# Editing a nanobody against a nitroreductase

The target was a nitroreductase from Pseudomonadota.

Target sequence: MTTTNGRTADHPVDLTFLKRWSPRAFDTAPIPDQELMTLFEAARWAPSAYNSQPWRFLYAHRDTPGWSTFLGLLNPFNQLWVQHASVLVVVLSARRMIPPGKDAAIDSPSHSLDTGAAWGYLALQAARMDIHAHAMVGFDFEAARRELGVPEDFAIECIIAIGRHGDPSSLPEPLRAREVPSPRRPIAELCAEGGFADLGPGARI

Starting nanobody, numbered sequentially rather than by an antibody scheme: QVQLVETGGGLVQPGGSLRLSCTASGFINSKLLRTWYRQAPGKQRELVAVINYTGDYTNYTDSVRGRFTISRDNTKNMVYLQMNSLKPEDTAVYYCNVPSSSSWGQGTQVTVSS

Co-folded model of the target and the binder:
């Protein structure tokens, strides 16, 4: 029985899946650029349709000229805790792709899904290194596009705050009370053999 | 670097009022919050209040909600903290800050004592 972070797995899995969570308290220690590149390395090995690799990562280290621009993209609530992170990453995905053996681009139906897989790989690698990554959508998407020069054929998917876990007492309420690894729905609510009607009643929003 | 200077502290009786002021020199990205923190002896610095540039977003720690009001005057580049119904528990050094700033001013002492 796999147990860590107050989490117990219903089925045996690698401990890393239970260790990874999205804290908001950071200890303000810098993340060396080499360790950040290791996280991007893990991300780049994610699968994608036609190996199209739609993910792009724009980043800023805290205490560098770009930091205030990246932090200022966040809504006020997120600025309160993200200011202590070591790195901010704006995650993009290419909306179009050129399938193997073709000479023209088509719309990719899976660019966001594929980029989510890369985010997942990044987060798992971070957990193995005692680094935490917290993805959020609470930011100004239009400002991000304008200020970072993102072309229209790229979607802006999320912003990730990266850092090592710090003391939750540094967080204001209610953030402090929520600084615990979250539970998951039971397996029975998430998967079924058959059709949608075969999922349990907890499967609906 | 931005320099922030806090003023307006003092000694006051319980139930009294004070108004703190924050003067900034240097450029502050207008998308960043302006904040007040406080630190009592032997305690960690804690967030008290926040305000955005337009003033349409404010938030407060629970222990001061309804008693303290953060405000700003963008023409003077000033941020204020109006503190009403002061309690001994509000005794602390008060600091203003900007989320992207790693440096703190000297702060202003507020002492609430009967």
């Amino acid at each position: 029985m796999t147990t860590t972070n107050g989490r117990t797995a219903d089925h045996p899995v690698d401990l890393t899946f239970l260790k990874r969570w999205s804290p908001r308290a950071f200890d303000t220690a810098p993340i060396p650029d080499q360790e950040l590149m290791t996280l991007f390395e893990a991300a780049r090995w994610a699968p994608s349709a036609y190996n199209s690799q739609p993910w792009r990562f724009l980043y800023a280290h805290r205490d560098t000229p770009g930091w205030s621009t990246f932090l200022g993209l966040l809504n006020p609530f997120n600025q309160l805790w993200v200011q202590h992170a070591s790195v901010l990453v704006v995650v993009l995905s290419a909306r179009r792709m050129i399938p193997p053996g073709k000479d023209a681009a088509i719309d990719s139906p899976s660019h966001s899904l594929d980029t989510g897989a890369a985010w997942g790989y990044l987060a798992l690698q971070a957990a193995r290194m005692d680094i935490h990554a917290h993805a959020m959508v609470g930011f100004d998407f239009e400002a991000a596009r304008r200020e970072l020069g993102v072309p229209e054929d790229f979607a802006i998917e999320c912003i990730i705050a990266i850092g090592r876990h710090g003391d939750p007492s540094s967080l204001p309420e209610p953030l402090r009370a929520r600084e615990v690894p979250s539970p998951r729905r039971p397996i029975a609510e998430l998967c079924a053999e058959g059709g949608f009607a075969d999922l349990g009643p907890g499967a609906r929003i | 670097q931005v320099q922030l200077v806090e003023t307006g502290g003092g000694l006051v009786q319980p139930g009294g009022s004070l108004r703190l002021s924050c003067t900034a020199s240097g450029f502050i990205n207008s998308k960043l919050l302006r904040t007040w923190y406080r630190q009592a002896p032997g305690k960690q610095r804690e967030l008290v209040a926040v305000i955005n540039y337009t003033g349409d977003y404010t938030n407060y720690t629970d222990s001061v909600r309804g008693r303290f009001t953060i405000s700003r005057d963008n023409t003077k580049n000033m941020v204020y903290l109006q503190m009403n119904s002061l309690k001994p528990e509000d005794t602390a050094v008060y600091y203003c800050n900007v989320p992207s700033s790693s440096s703190w001013g000297q702060g202003t002492q507020v002492t609430v004592s009967s």

All structures and binding outcomes here were computed, not measured.

## The binder's CDR2 and CDR3 loops

The first mutant carried P99Y in CDR3, and predicted binding held about level. Neither the starting design nor the mutant could be placed reliably on the target, so there were no contacts to compare. The starting design remained the running best.

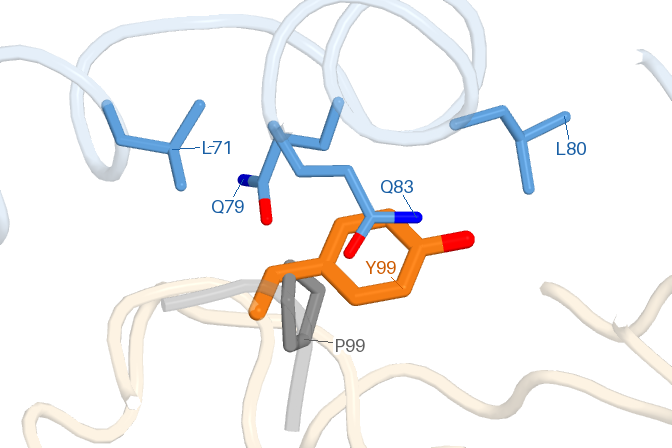
P99Y with target residues L71, Q79, L80 and Q83, showing the old side chain in gray, the new one in orange and the target's residues in blue. Dashes in these pictures mark polar contacts in a single prediction; some don't hold up in repeat predictions, and the text doesn't count them.

When V50Q was applied in CDR2, modelled binding weakened. A small hydrophobic side chain became a longer polar one, but without a trustworthy pose the cause remained unclear. V50 stayed.

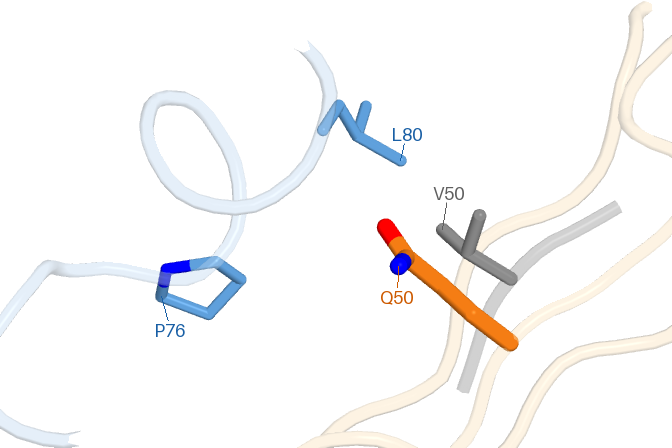
V50Q beside the target's P76 and L80.

With Y57K+S100D, spanning CDR2 and CDR3, predicted binding went down. Both edits introduced a charge, and the binder still had no settled position. Neither could be blamed individually, and both were dropped.

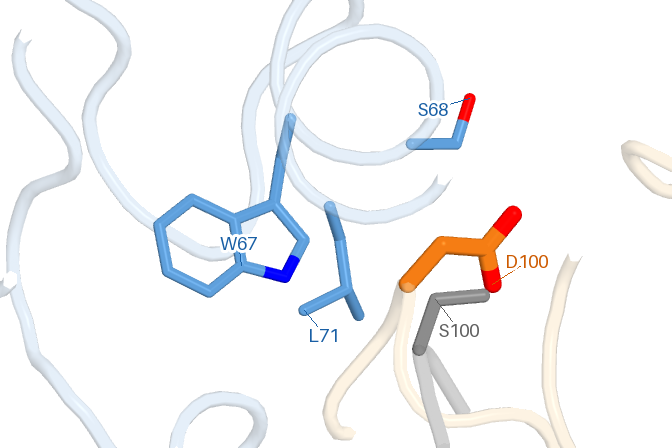
S100D with the target's W67, S68 and L71.

Next came Y57F alone, and computed binding improved. The binder now took up a credible pose, with F57 resting against the target's P76 and F77. Phenylalanine is tyrosine without the hydroxyl, so this nonpolar patch probably suited a purely hydrophobic ring. The mutant became the running best.

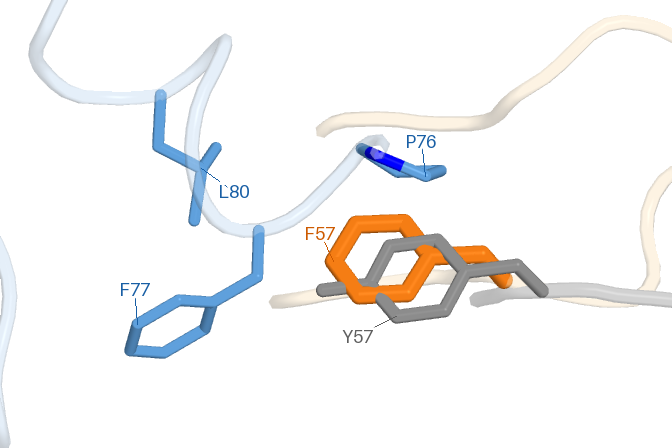
Y57F with the target's P76, F77 and L80.

When P99I was added, predicted binding strengthened greatly. The binder's P99 had touched only Q83 on the target, whereas I99 reached both Q79 and Q83. Isoleucine may have covered the carbon portions of these glutamines better, and removing proline may also have freed the loop's backbone. The earlier tyrosine had been tried without F57, so it was not a direct comparison. P99I joined Y57F in the running best.

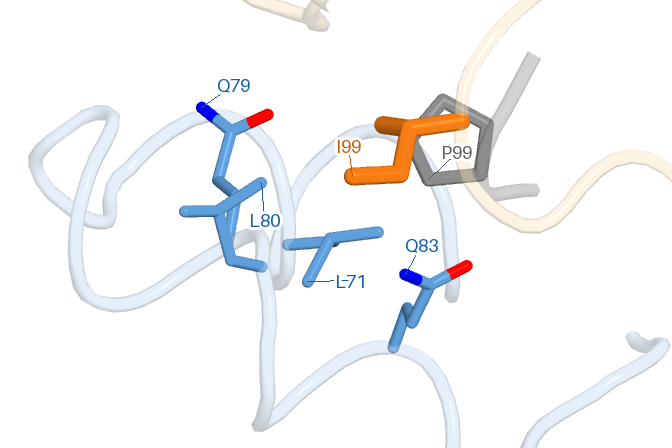
P99I among the target's L71, Q79, L80 and Q83.

## CDR1 against the target's helices

For L32Y in CDR1, modelled binding went down sharply. The binder's L32 had nestled against S68, L71 and G72 on a target helix, and with tyrosine there the complex lost its well-defined arrangement. Glycine leaves a shallow hollow on a helix, which may have accommodated leucine but not a long, rigid ring. L32 was kept.

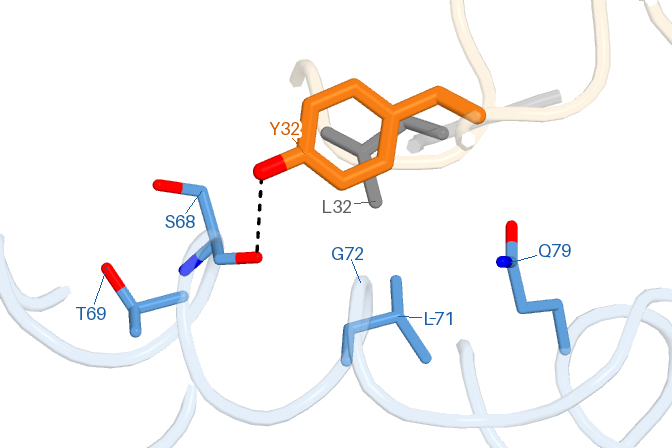
L32Y with the target's S68, T69, L71, G72 and Q79.

The next edit was L33W, and predicted binding became much worse. The binder's L33 had lain against the target's P76, Q79 and L80, while its backbone hydrogen-bonded to Q79. The mutant had no dependable pose, suggesting that tryptophan was too bulky where the two chains came so close. The edit was discarded.

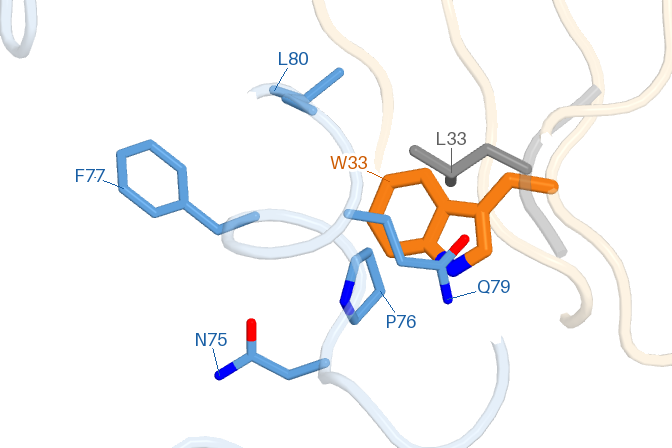
L33W, overlaid on the earlier design's pose, with the target's P76, F77, Q79 and L80.

When L32W was applied, computed binding weakened severely. Leucine's fit against the target's S68, L71 and G72 again gave way to an uncertain placement. Tryptophan offers plenty of hydrophobic surface, so the two aromatic substitutions together pointed to size and shape as the likely limit. The running best was unchanged.

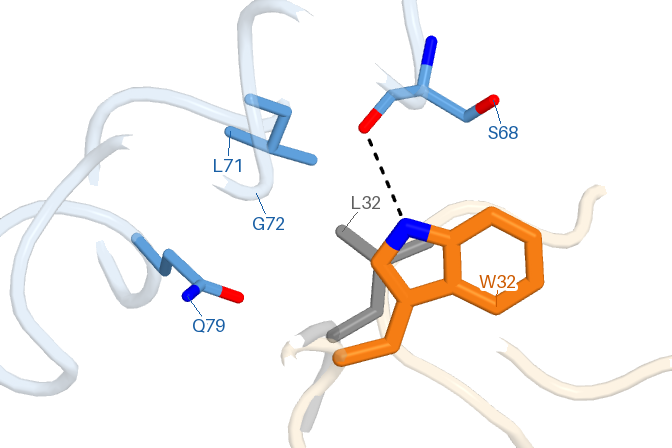
L32W beside the target's S68, L71, G72 and Q79.

With K31Y+I99L, predicted binding went down. The binder's K31 had touched the target's G72 and made a backbone hydrogen bond to Q79, but its positive charge sat near that of the target's R146. Y31 kept both contacts, reached the target's A143 and hydrogen-bonded to R146. In CDR3, L99 met the target's Q79 and Q83 just as isoleucine had. These contacts did not explain the decline, and the edits' effects could not be separated. Neither was retained.

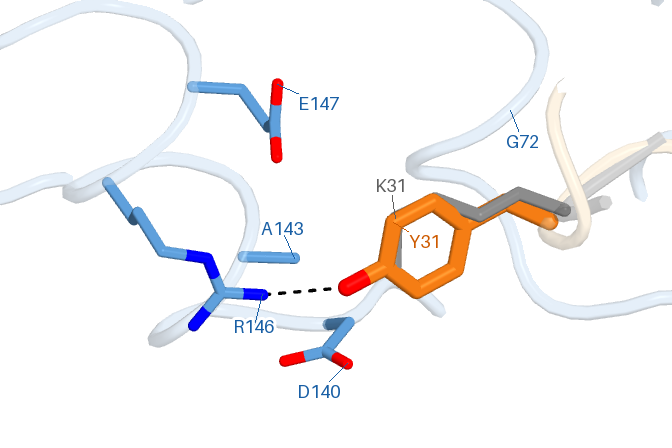
K31Y with the target's G72, A143, R146 and E147.

Then came L33H, for which modelled binding worsened greatly. H33 kept the backbone hydrogen bond to the target's Q79, still touched P76 and Q79, and added a hydrogen bond to the backbone of P76. However, it lost contact with the target's L80. A new polar bond was apparently a poor trade for hydrophobic contact between two leucines, and L33 stayed.

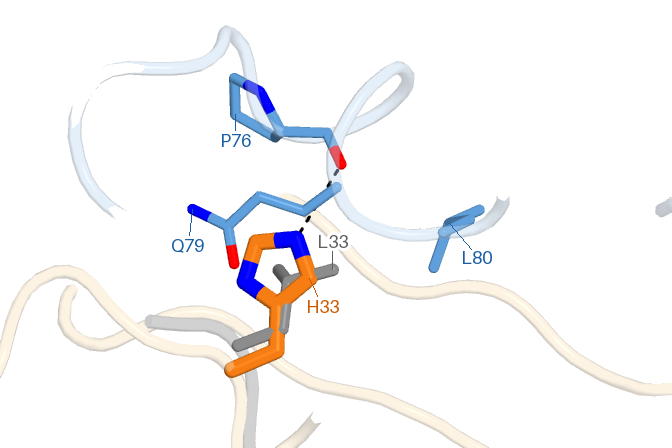
L33H with the target's P76, Q79 and L80.

When S30K+K31R was applied, predicted binding strengthened. Binder position 30 had no consistent contact with the target before or after. R31 preserved lysine's contacts with the target's G72 and Q79, added a hydrogen bond to the G72 backbone, and lay against A143 and E147, forming a salt bridge with the latter. It remained close to the target's positively charged R146. Elsewhere, the binder's S102 gained a hydrogen bond to the target's D63.

Arginine's long reach and multiple hydrogen-bond donors offered a plausible explanation, although no mutant isolated it from S30K. Both edits entered the running best.

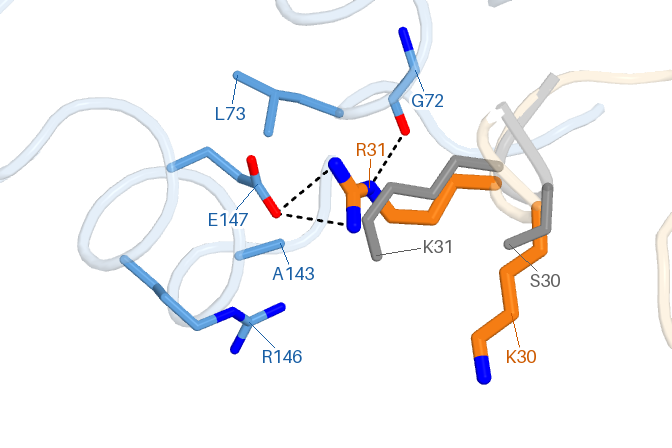
S30K+K31R with the target's G72, A143, R146 and E147.

## CDR3 and CDR1 across the helical face

The next mutant carried I99T, and computed binding worsened. In the running best, I99 touched the target's L80 as well as Q79 and Q83. Threonine hydrogen-bonded to Q79 and stayed against Q83 but no longer reached L80, and the binder's framework residue Y37 lost its hydrogen bond to Q83. Both side chains branch near the backbone, so isoleucine's extra nonpolar surface probably mattered. I99 was retained.

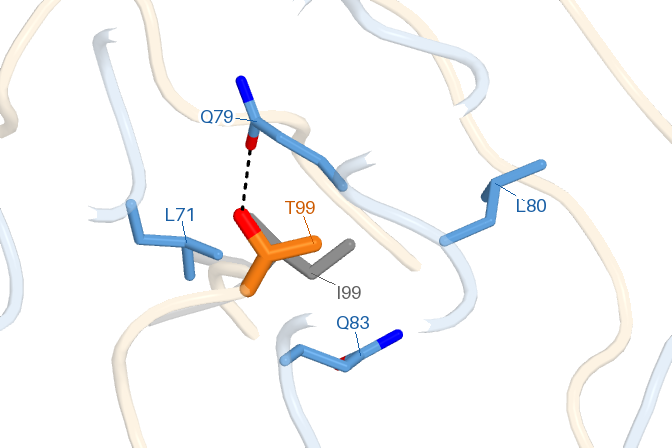
I99T among the target's L71, Q79, L80 and Q83.

When L33Y was introduced, predicted binding weakened drastically. Leucine had fitted against the target's P76, Q79 and L80, whereas the tyrosine mutant could not be positioned with any certainty. Alongside tryptophan and histidine, this suggested that flat rings matched the site less well than a branched aliphatic chain. The edit was dropped.

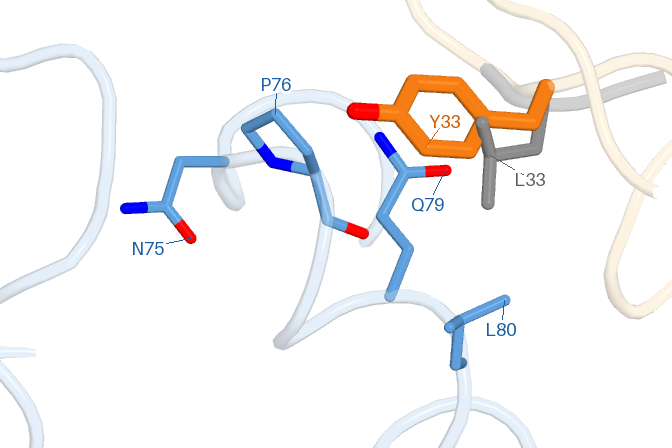
L33Y beside the target's N75, P76, Q79 and L80.

For S102R in CDR3, modelled binding stayed roughly put. Serine's hydrogen bond to the target's D63 was replaced by one from arginine to the backbone of Q83, and the new positive charge sat near the target's R62. Gains and losses may have cancelled, or the position may have contributed little. The running best kept S102.

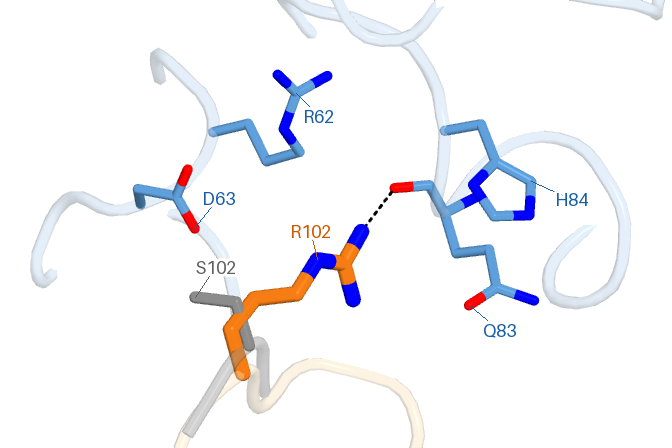
S102R with the target's R62, D63, Q83 and H84.

R31W+S100V followed, and predicted binding became far worse. W31 still touched the target's G72 and held the backbone bond to Q79, but lost the hydrogen bond to G72, the A143 contact and the E147 salt bridge. Binder position 100 switched from the target's S68 to W67 and L71.

Elsewhere, the binder's N52 gained contact with the target's P76, while its Y37, I99 and S102 lost their links to the target's Q83, L80 and D63, respectively. Losing arginine's polar network was a plausible cause, but valine could also have shifted the interface. Neither edit was kept.

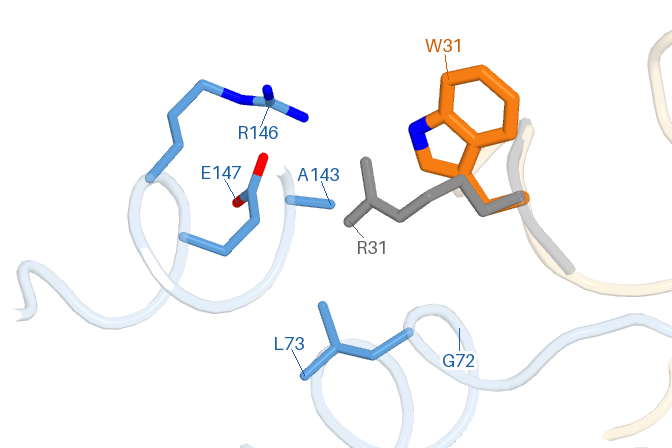
R31W with the target's G72, A143, R146 and E147.

When I99P restored the original proline, computed binding weakened greatly. P99 touched only the target's Q83, giving up Q79 and L80. The binder's N29 gained a hydrogen bond to the backbone of the target's S68, but R31 lost the target's A143 and F57 lost the target's F77. Changes in all three loops suggested that I99 helped seat the whole binder, and it stayed.

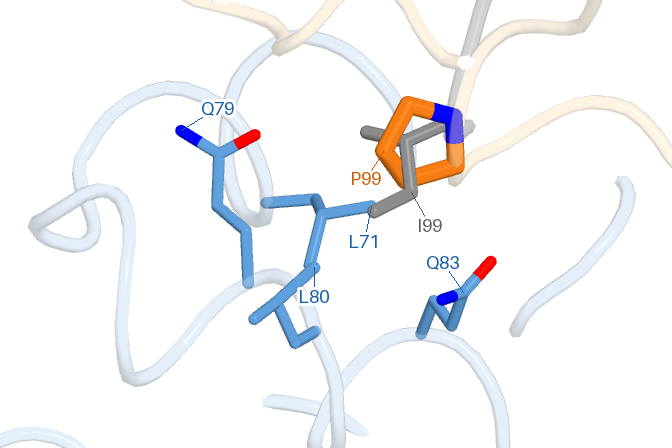
I99P among the target's L71, Q79, L80 and Q83.

## The interface as a whole

The best design overall carried S30K+K31R+Y57F+P99I. It had a confidently modelled interface and was predicted to bind far better than the starting nanobody.

Final sequence: QVQLVETGGGLVQPGGSLRLSCTASGFINKRLLRTWYRQAPGKQRELVAVINYTGDFTNYTDSVRGRFTISRDNTKNMVYLQMNSLKPEDTAVYYCNVISSSSWGQGTQVTVSS

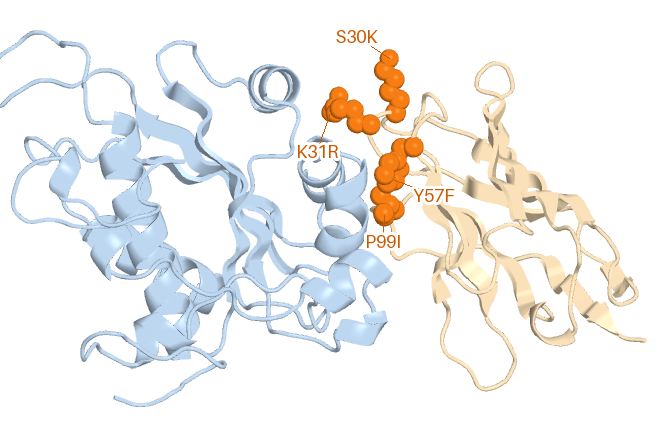
The final complex, with the target in pale blue, the binder in pale orange and the side chains that differ from the start as orange spheres.

The predictions favored a closely fitted hydrophobic center on the binder: leucine at 32 against the target's S68, L71 and G72, leucine at 33 and isoleucine at 99 around the target's Q79 and L80, and phenylalanine at 57 over the target's P76, F77 and L80. The binder's V50 and N59 also bordered L80.

Around that center they favored polar partners, notably arginine at 31 reaching the target's E147, though it was only introduced together with lysine at 30. The binder's Y37 and S102 hydrogen-bonded to the target's Q83 and D63, with position 102 also tolerating arginine, while the CDR1 backbone held the target's Q79.

The predictions argued against aromatic rings at binder positions 32 and 33, against proline or threonine at 99, and against giving up contact with the target's L80 for an extra hydrogen bond.